Researcher: The target is an anti-sigma factor antagonist from unclassified Spirochaetota, possibly one domain of it: MDITISNQTDDMAIVSISGKFTIEDVHPFKDKTGPLIKDTMKTILMNLGEMEYIDSSGIGALILLTNSSKNLNIDLIIYNIQKEIMNVFKIAYLDKFFHIVPAAELKKAFPDIHL

The starting binder is a nanobody, numbered sequentially rather than by an antibody scheme: QVQLQESGGGLVQPGGSLRLSCAASGSIPGLNLVGWYRQAPGKQREPVAISLSAGNTIYAEPVKGRFTISRDNAQNKVYLQMNSLKPEDTAVYYCWLMFIPPDLSSWGQGTQVTVSS

Predicted structure:
Amino acid sequence: MDITISNQTDDMAIVSISGKFTIEDVHPFKDKTGPLIKDTMKTILMNLGEMEYIDSSGIGALILLTNSSKNLNIDLIIYNIQKEIMNVFKIAYLDKFFHIVPAAELKKAFPDIHL
Amino acid sequence: QVQLQESGGGLVQPGGSLRLSCAASGSIPGLNLVGWYRQAPGKQREPVAISLSAGNTIYAEPVKGRFTISRDNAQNKVYLQMNSLKPEDTAVYYCWLMFIPPDLSSWGQGTQVTVSS
Repeated sequence: MDITISNQTDDMAIVSISGKFTIEDVHPFKDKTGPLIKDTMKTILMNLGEMEYIDSSGIGALILLTNSSKNLNIDLIIYNIQKEIMNVFKIAYLDKFFHIVPAAELKKAFPDIHL
Repeated sequence: QVQLQESGGGLVQPGGSLRLSCAASGSIPGLNLVGWYRQAPGKQREPVAISLSAGNTIYAEPVKGRFTISRDNAQNKVYLQMNSLKPEDTAVYYCWLMFIPPDLSSWGQGTQVTVSS
């Protein structure tokens, strides 16, 4: 798994994940994303377009980050999720827990952000 | 293949309590995500409580402070303690488990909870 963080402003960041998100990736993911969970952050955009696979460990890490974001009123928005992965989320009804938005709609909300 | 069996449902008056239990049969390589979901008549199945492997727990807003998820990994059991029950809590409650490799999840058959005077 490769993870990149692009700080757009003091209150917005883009997190991009590529490859396979499994148990070996949970600690690196928490280490890189943890600093974003601060009271000055307002929006985290999570690009999953190049994430090819996720297991229960990766899903747990996403659930935890989403819950931590909600506790600080940070809007964590997932976009570009691949169909096969979205189907896994839907089977577990996690599509209602995560804030998932099509990239085209995000472009309207954040026209100055390169997505 | 892991099979899940829920128990502890029933009819209870408003303000009452129930404790749901979920037993997993077979060898479980490690419980990573465990949860309780519910489905009321005419509604979609929804998460109620999710327990992460590090001990963090997540509750749906309507049940916060009233419901508590717990797990006994030695006995392969998951529990949902439900206090201060309301008619709105009436649903079929499902146990859900998701395991670390092999990557799979399982649902139980459900247990009916009815809160009515």

What does the site look like?

Modeller: It is largely helical. The target offers a nonpolar surface around Ile59, Gly60, Ile63 and Leu64, with polar Asp55 and Ser56 at one end. The nanobody's CDR loops cover this stretch, while its framework residues Tyr37, Arg45 and Trp107 meet target Tyr93. However plausible, these structures and all the outcomes are computed predictions, not measurements.

Researcher: What happens with Asn32→Asp/Ile58→Ala in the binder?

Modeller: Asn32 in CDR1 hydrogen-bonds to the backbone of target Ser56, and Ile58 in CDR2 rests against target Ile63, Asn67 and Phe97. This candidate ranks lower than the starting design, which remains the baseline, our best so far. It has no reliable pose. Aspartate cannot donate asparagine's hydrogen bond and alanine offers less nonpolar surface, so either replacement could be responsible.

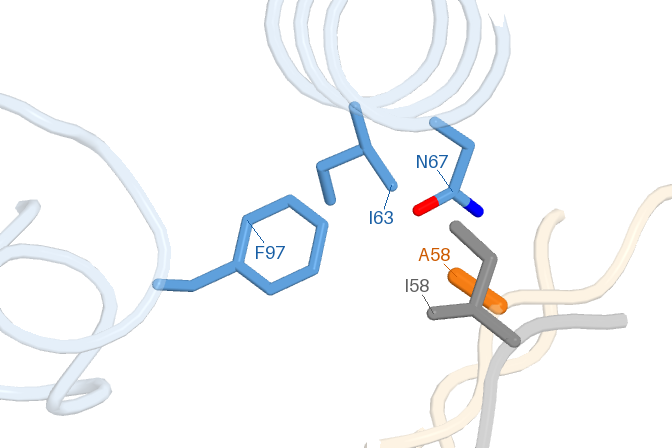
Ile58→Ala, with the old side chain in gray, the new one in orange, and target Ile63, Asn67 and Phe97 in blue. Throughout, dashed lines are the polar contacts of just the one model drawn; only those that persist from model to model count as bonds in the text.

Researcher: And Phe99→Val/Ile100→Val, in CDR3?

Modeller: Phe99 uses its backbone to hydrogen-bond to target Ser56, while Ile100 only grazes target Ile23, Ser56 and Ser57. The ranking is about level, so neither replacement is kept. Val99 makes no consistent contact and binder Asn56 leaves target Leu64, but Val100 reaches target Asp55 and binder Leu33 meets target Ser56. The gains and losses may cancel.

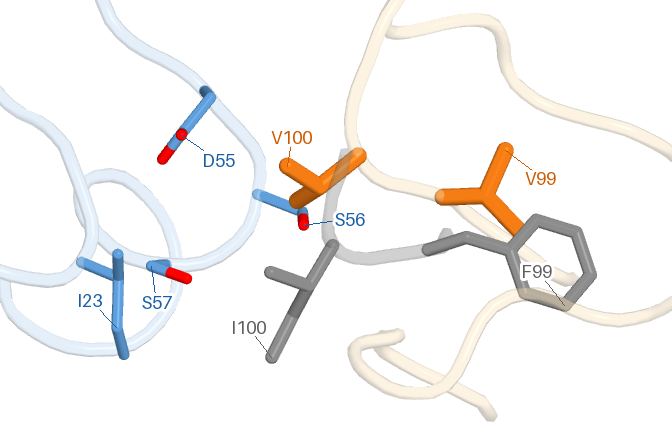
Phe99→Val/Ile100→Val beside target Ile23, Asp55, Ser56 and Ser57.

Researcher: How does Asn56→Tyr fare?

Modeller: The binder's Asn56, in CDR2, lies against target Leu64. With tyrosine there, the design ranks lower. The ring may be too bulky for this spot, but the predicted pose is too uncertain to show that.

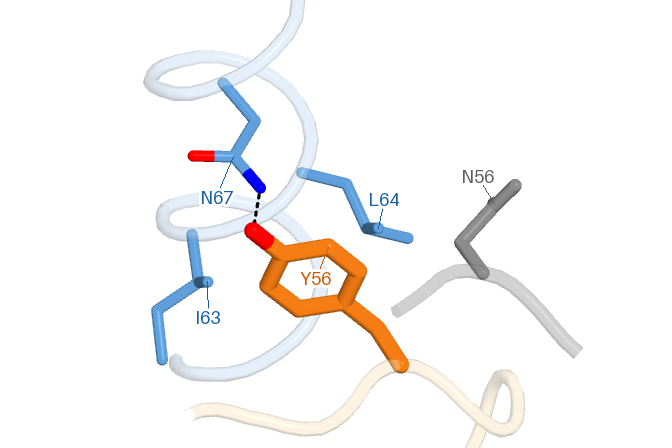
Asn56→Tyr near target Ile63, Leu64 and Asn67.

Researcher: What about Ile58→Ala alone?

Modeller: That shortens the side chain touching target Ile63, Asn67 and Phe97. It ranks lower, so this replacement is unfavorable even without the change at binder position 32. No dependable pose emerges, though a lone methyl group probably covers too little of this mostly hydrophobic patch.

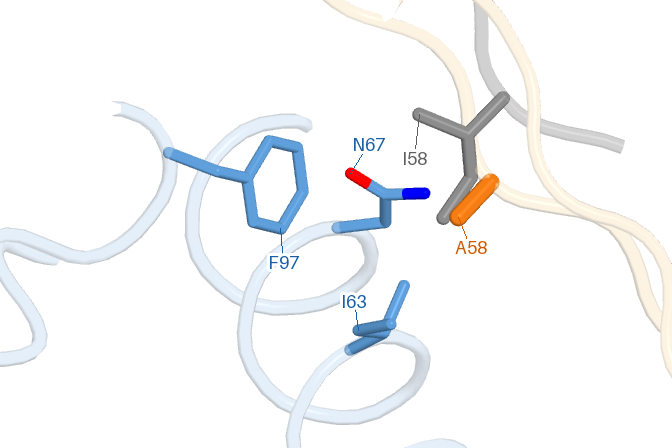
Ile58→Ala facing target Ile63, Asn67 and Phe97.

Researcher: What comes of Ile50→Val/Met98→Leu?

Modeller: Ile50 in CDR2 just brushes target Leu94, and Met98 in CDR3 sits against target Ser56 and Ile59. The pair ranks far lower, and the binder cannot be placed with confidence. Both replacements look conservative, yet valine is shorter than isoleucine, and leucine branches where methionine is slender and flexible. Either change of shape might spoil the fit.

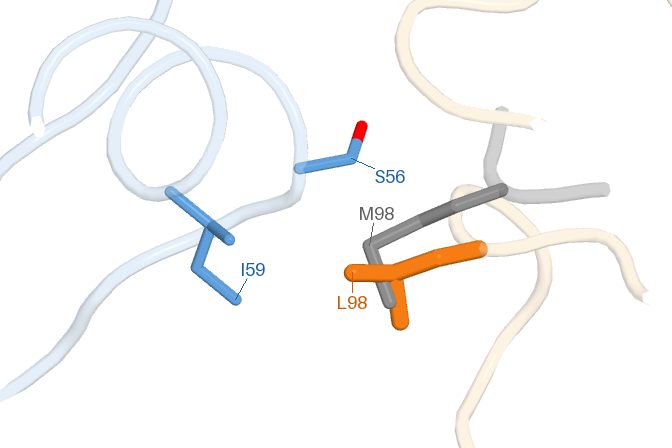
Met98→Leu with target Ser56 and Ile59.

Researcher: And Asn56→Arg/Ile58→Tyr?

Modeller: In the baseline, Asn56 touches target Leu64, and Ile58 covers target Ile63, Asn67 and Phe97. This candidate ranks lower, leaving the starting design in place. Without a trustworthy pose, I can only suggest that the larger side chains crowd the helix, or that arginine is repelled by nearby target Lys30.

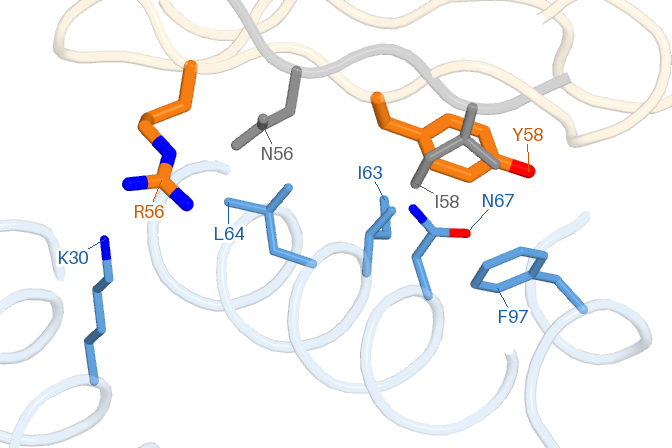
Asn56→Arg/Ile58→Tyr among target Lys30, Ile63, Leu64, Asn67 and Phe97.

Researcher: How about Leu52→Val/Ile100→Arg?

Modeller: Leu52 in CDR2 contacts target Leu64, while Ile100 skims target Ile23, Ser56 and Ser57. Together the replacements rank far higher, and both enter the baseline. Val52 now touches target Gly60 as well as Leu64, and Arg100 forms a salt bridge with target Asp55, although binder Tyr37 loses its packing against target Ala92. Glycine has no side chain, so compact valine may settle close to the helix there, while arginine complements an acidic edge. This comparison cannot divide the credit.

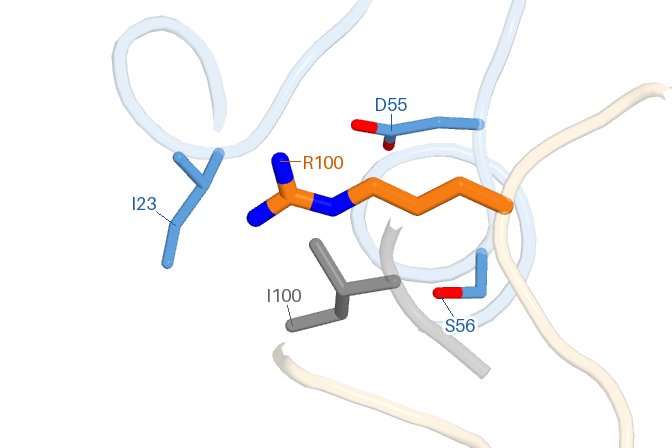
Ile100→Arg near target Ile23, Asp55 and Ser56, with the old binder laid onto the new pose.

Researcher: From that baseline, what does Val52→Tyr/Ser105→Met do?

Modeller: Val52 sits on target Gly60 and Leu64, and Ser105 in CDR3 hardly reaches target Ala92. The result ranks far lower. Yet Tyr52 keeps the same partners, Met105 meets target Val88, Ile91 and Ala92, and binder Tyr37 regains its packing against target Ala92. The contacts do not explain the drop, though fitting a large ring so near the helix might cause strain.

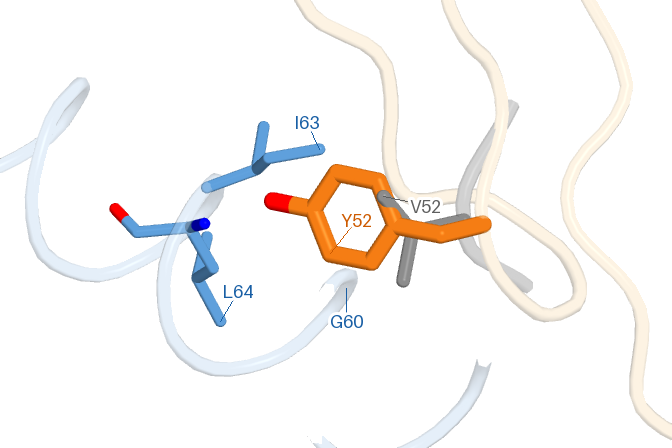
Val52→Tyr against target Gly60, Ile63 and Leu64.

Researcher: What about Ile58→Val/Arg100→Leu?

Modeller: Ile58 contacts target Ile63, Asn67 and Phe97, and Arg100 pairs with target Asp55. The candidate ranks about the same, so the baseline holds. Val58 preserves isoleucine's partners, while Leu100 exchanges the salt bridge for packing against target Ser56 and Ser57. That suggests a positive charge is not essential here, at least alongside Val58.

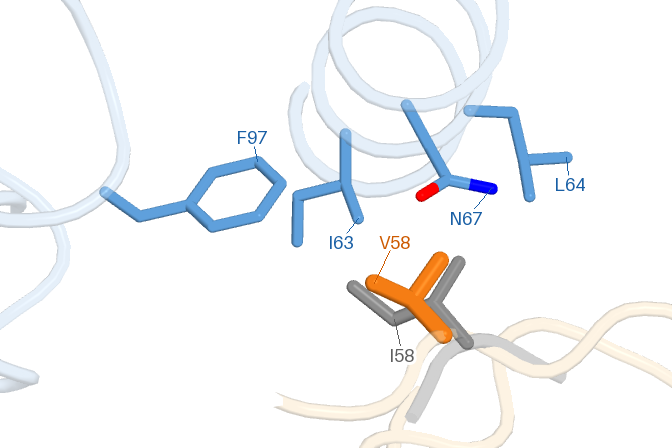
Ile58→Val beside target Ile63, Leu64, Asn67 and Phe97.

Researcher: And Leu31→His/Asn56→Glu?

Modeller: Leu31 in CDR1 has no persistent partner, and Asn56 leans on target Leu64. This pair ranks higher and is carried forward. His31 touches target Ile23, and its backbone hydrogen-bonds to target Ser56. Glu56 stays against target Leu64 and adds a salt bridge to target Lys30. Glutamate plausibly suits this spot because its methylene groups can pack while its tip meets the charge, but either replacement could supply the gain.

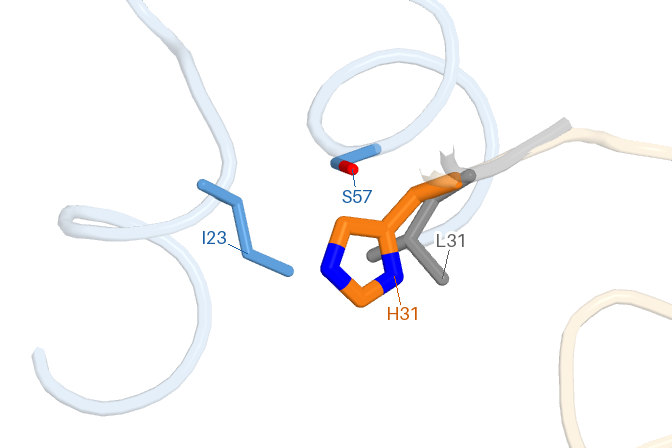
Leu31→His near target Ile23 and Ser57.

Researcher: How does Ile58→Thr/Pro102→Val compare?

Modeller: Ile58 still covers target Ile63, Asn67 and Phe97, while Pro102 in CDR3 touches target Tyr53, Ile54, Asp55 and Val88. The combination ranks lower. Thr58 gains a hydrogen bond to target Asn67 but loses Phe97, and Val102 shifts to target Asp55, Ser56, Ile59 and Val88. The cost may lie in reduced hydrophobic coverage, in a loop loosened by losing proline, or in both.

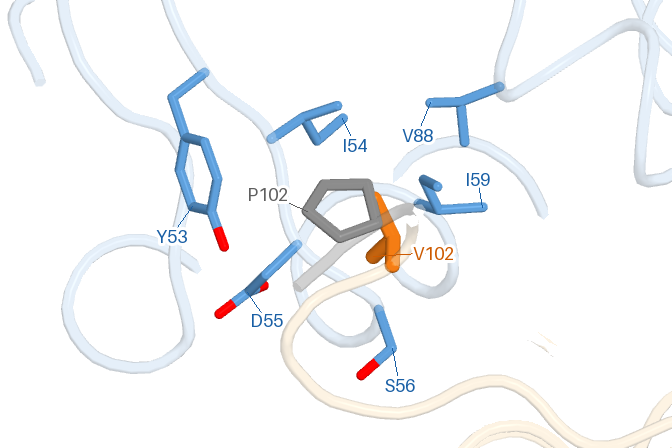
Pro102→Val among target Tyr53, Ile54, Asp55, Ser56, Ile59 and Val88.

Researcher: What does Arg100→Ile, restoring the starting residue, do?

Modeller: In this baseline's model, Arg100 lies against target Asp55 without a clear salt bridge. Going back to isoleucine ranks lower, so arginine stays. Ile100 also touches target Asp55, so the contacts alone give no reason. Since the leucine candidate holds level, arginine's advantage might involve reach or the lack of branching next to the backbone, as well as charge.

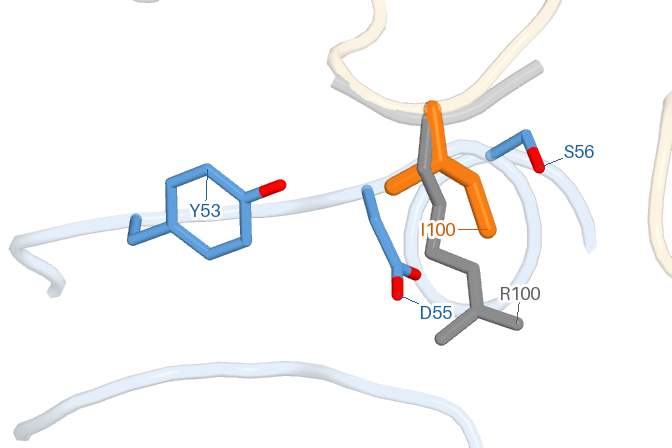
Arg100→Ile with target Tyr53, Asp55 and Ser56.

Researcher: And Ser105→Gln?

Modeller: Ser105 makes only glancing contact with target Ile91 and Ala92. Glutamine ranks higher and joins the baseline. It packs against both residues and hydrogen-bonds to the backbone of target Val88, so its length probably spans a gap that serine cannot. Binder Arg100 also shows its salt bridge to target Asp55 again, plus a hydrogen bond between its backbone and that of target Ser56, suggesting that CDR3 seats better as a whole.

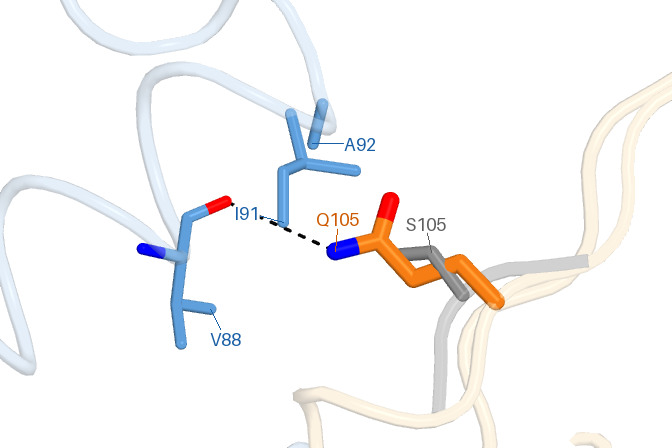
Ser105→Gln facing target Val88, Ile91 and Ala92.

Researcher: What happens with Val52→Leu?

Modeller: Val52 rests on target Gly60 and Leu64. Restoring leucine ranks lower, which shows that valine contributes to the prediction in its own right. Leu52 touches the same residues, so the difference is presumably one of finer fit, with the longer side chain harder to accommodate.

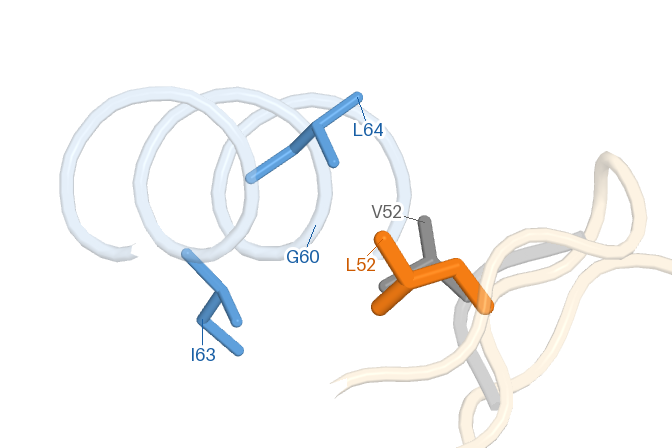
Val52→Leu beside target Gly60, Ile63 and Leu64.

Researcher: How about Leu33→Val?

Modeller: Leu33 in CDR1 spans target Ser56, Ile59 and Gly60. The shorter residue ranks lower. Val33 retains only target Ser56, while binder Arg100 and Gln105 lose packing against target Asp55 and Ala92, respectively. Leucine's reach seems to fill the middle of the interface and may help position CDR3.

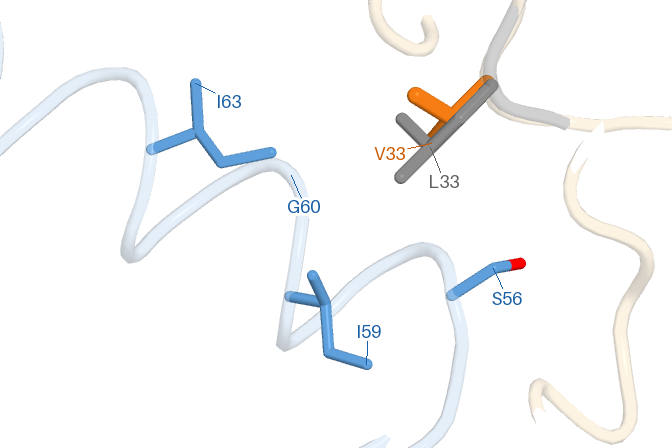
Leu33→Val near target Ser56, Ile59, Gly60 and Ile63.

Researcher: And Val52→Ser?

Modeller: This replaces the nonpolar group lying on target Gly60 and Leu64. The candidate ranks far lower. Ser52 scarcely reaches target Gly60, and the losses spread: binder Leu33 leaves target Gly60, Glu56 loses its bridge to target Lys30, and Ile58 leaves target Asn67. New contacts from binder Pro47 to target Tyr93 and Lys96, and from binder Ile50 to target Phe97, suggest a shifted pose. Serine is probably too small and polar to anchor CDR2.

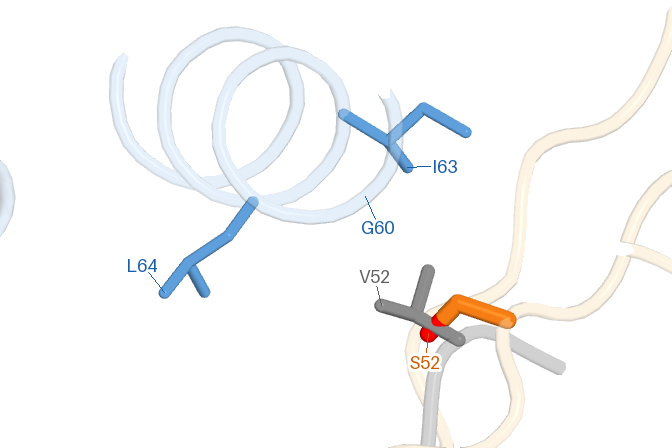
Val52→Ser with target Gly60, Ile63 and Leu64.

Researcher: Which design is best overall?

Modeller: The one carrying Leu31→His/Leu52→Val/Asn56→Glu/Ile100→Arg/Ser105→Gln. It ranks far higher than the start, and its interface is predicted with confidence: QVQLQESGGGLVQPGGSLRLSCAASGSIPGHNLVGWYRQAPGKQREPVAISVSAGETIYAEPVKGRFTISRDNAQNKVYLQMNSLKPEDTAVYYCWLMFRPPDLQSWGQGTQVTVSS

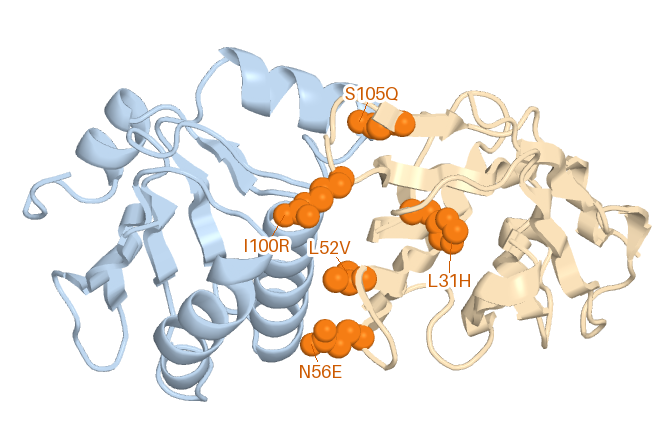
The whole final complex, with the target pale blue, the binder pale orange, and side chains that differ from the start as orange spheres.

Researcher: So what does this target want from a binder?

Modeller: The predictions favor a closely fitted hydrophobic center. Binder Leu33 and Met98 cover the region around target Ile59, compact Val52 meets target Gly60 and Leu64, and Ile58, or perhaps valine there, covers target Ile63 and Phe97. Binder Tyr37, Arg45, Trp96 and Trp107 hold the patch at target Ala92 and Tyr93, although no candidate tests them.

Around that center, they favor long polar side chains with a partner in reach: Glu56 for target Lys30, Arg100 for target Asp55, and Gln105 for the backbone of target Val88. Binder Glu56 and His31 are supported only as a pair, and His31 is not among the final model's main contacts.

They disfavor shortening binder Leu33, alanine at position 58, tyrosine at 56, and leucine or especially serine at 52. Tyrosine at 52 or 58 and replacements of Ile50, Met98 or Pro102 are suspect too, though only from paired changes. At this site, predicted binding seems to depend more on how well each side chain fits than on how much it touches.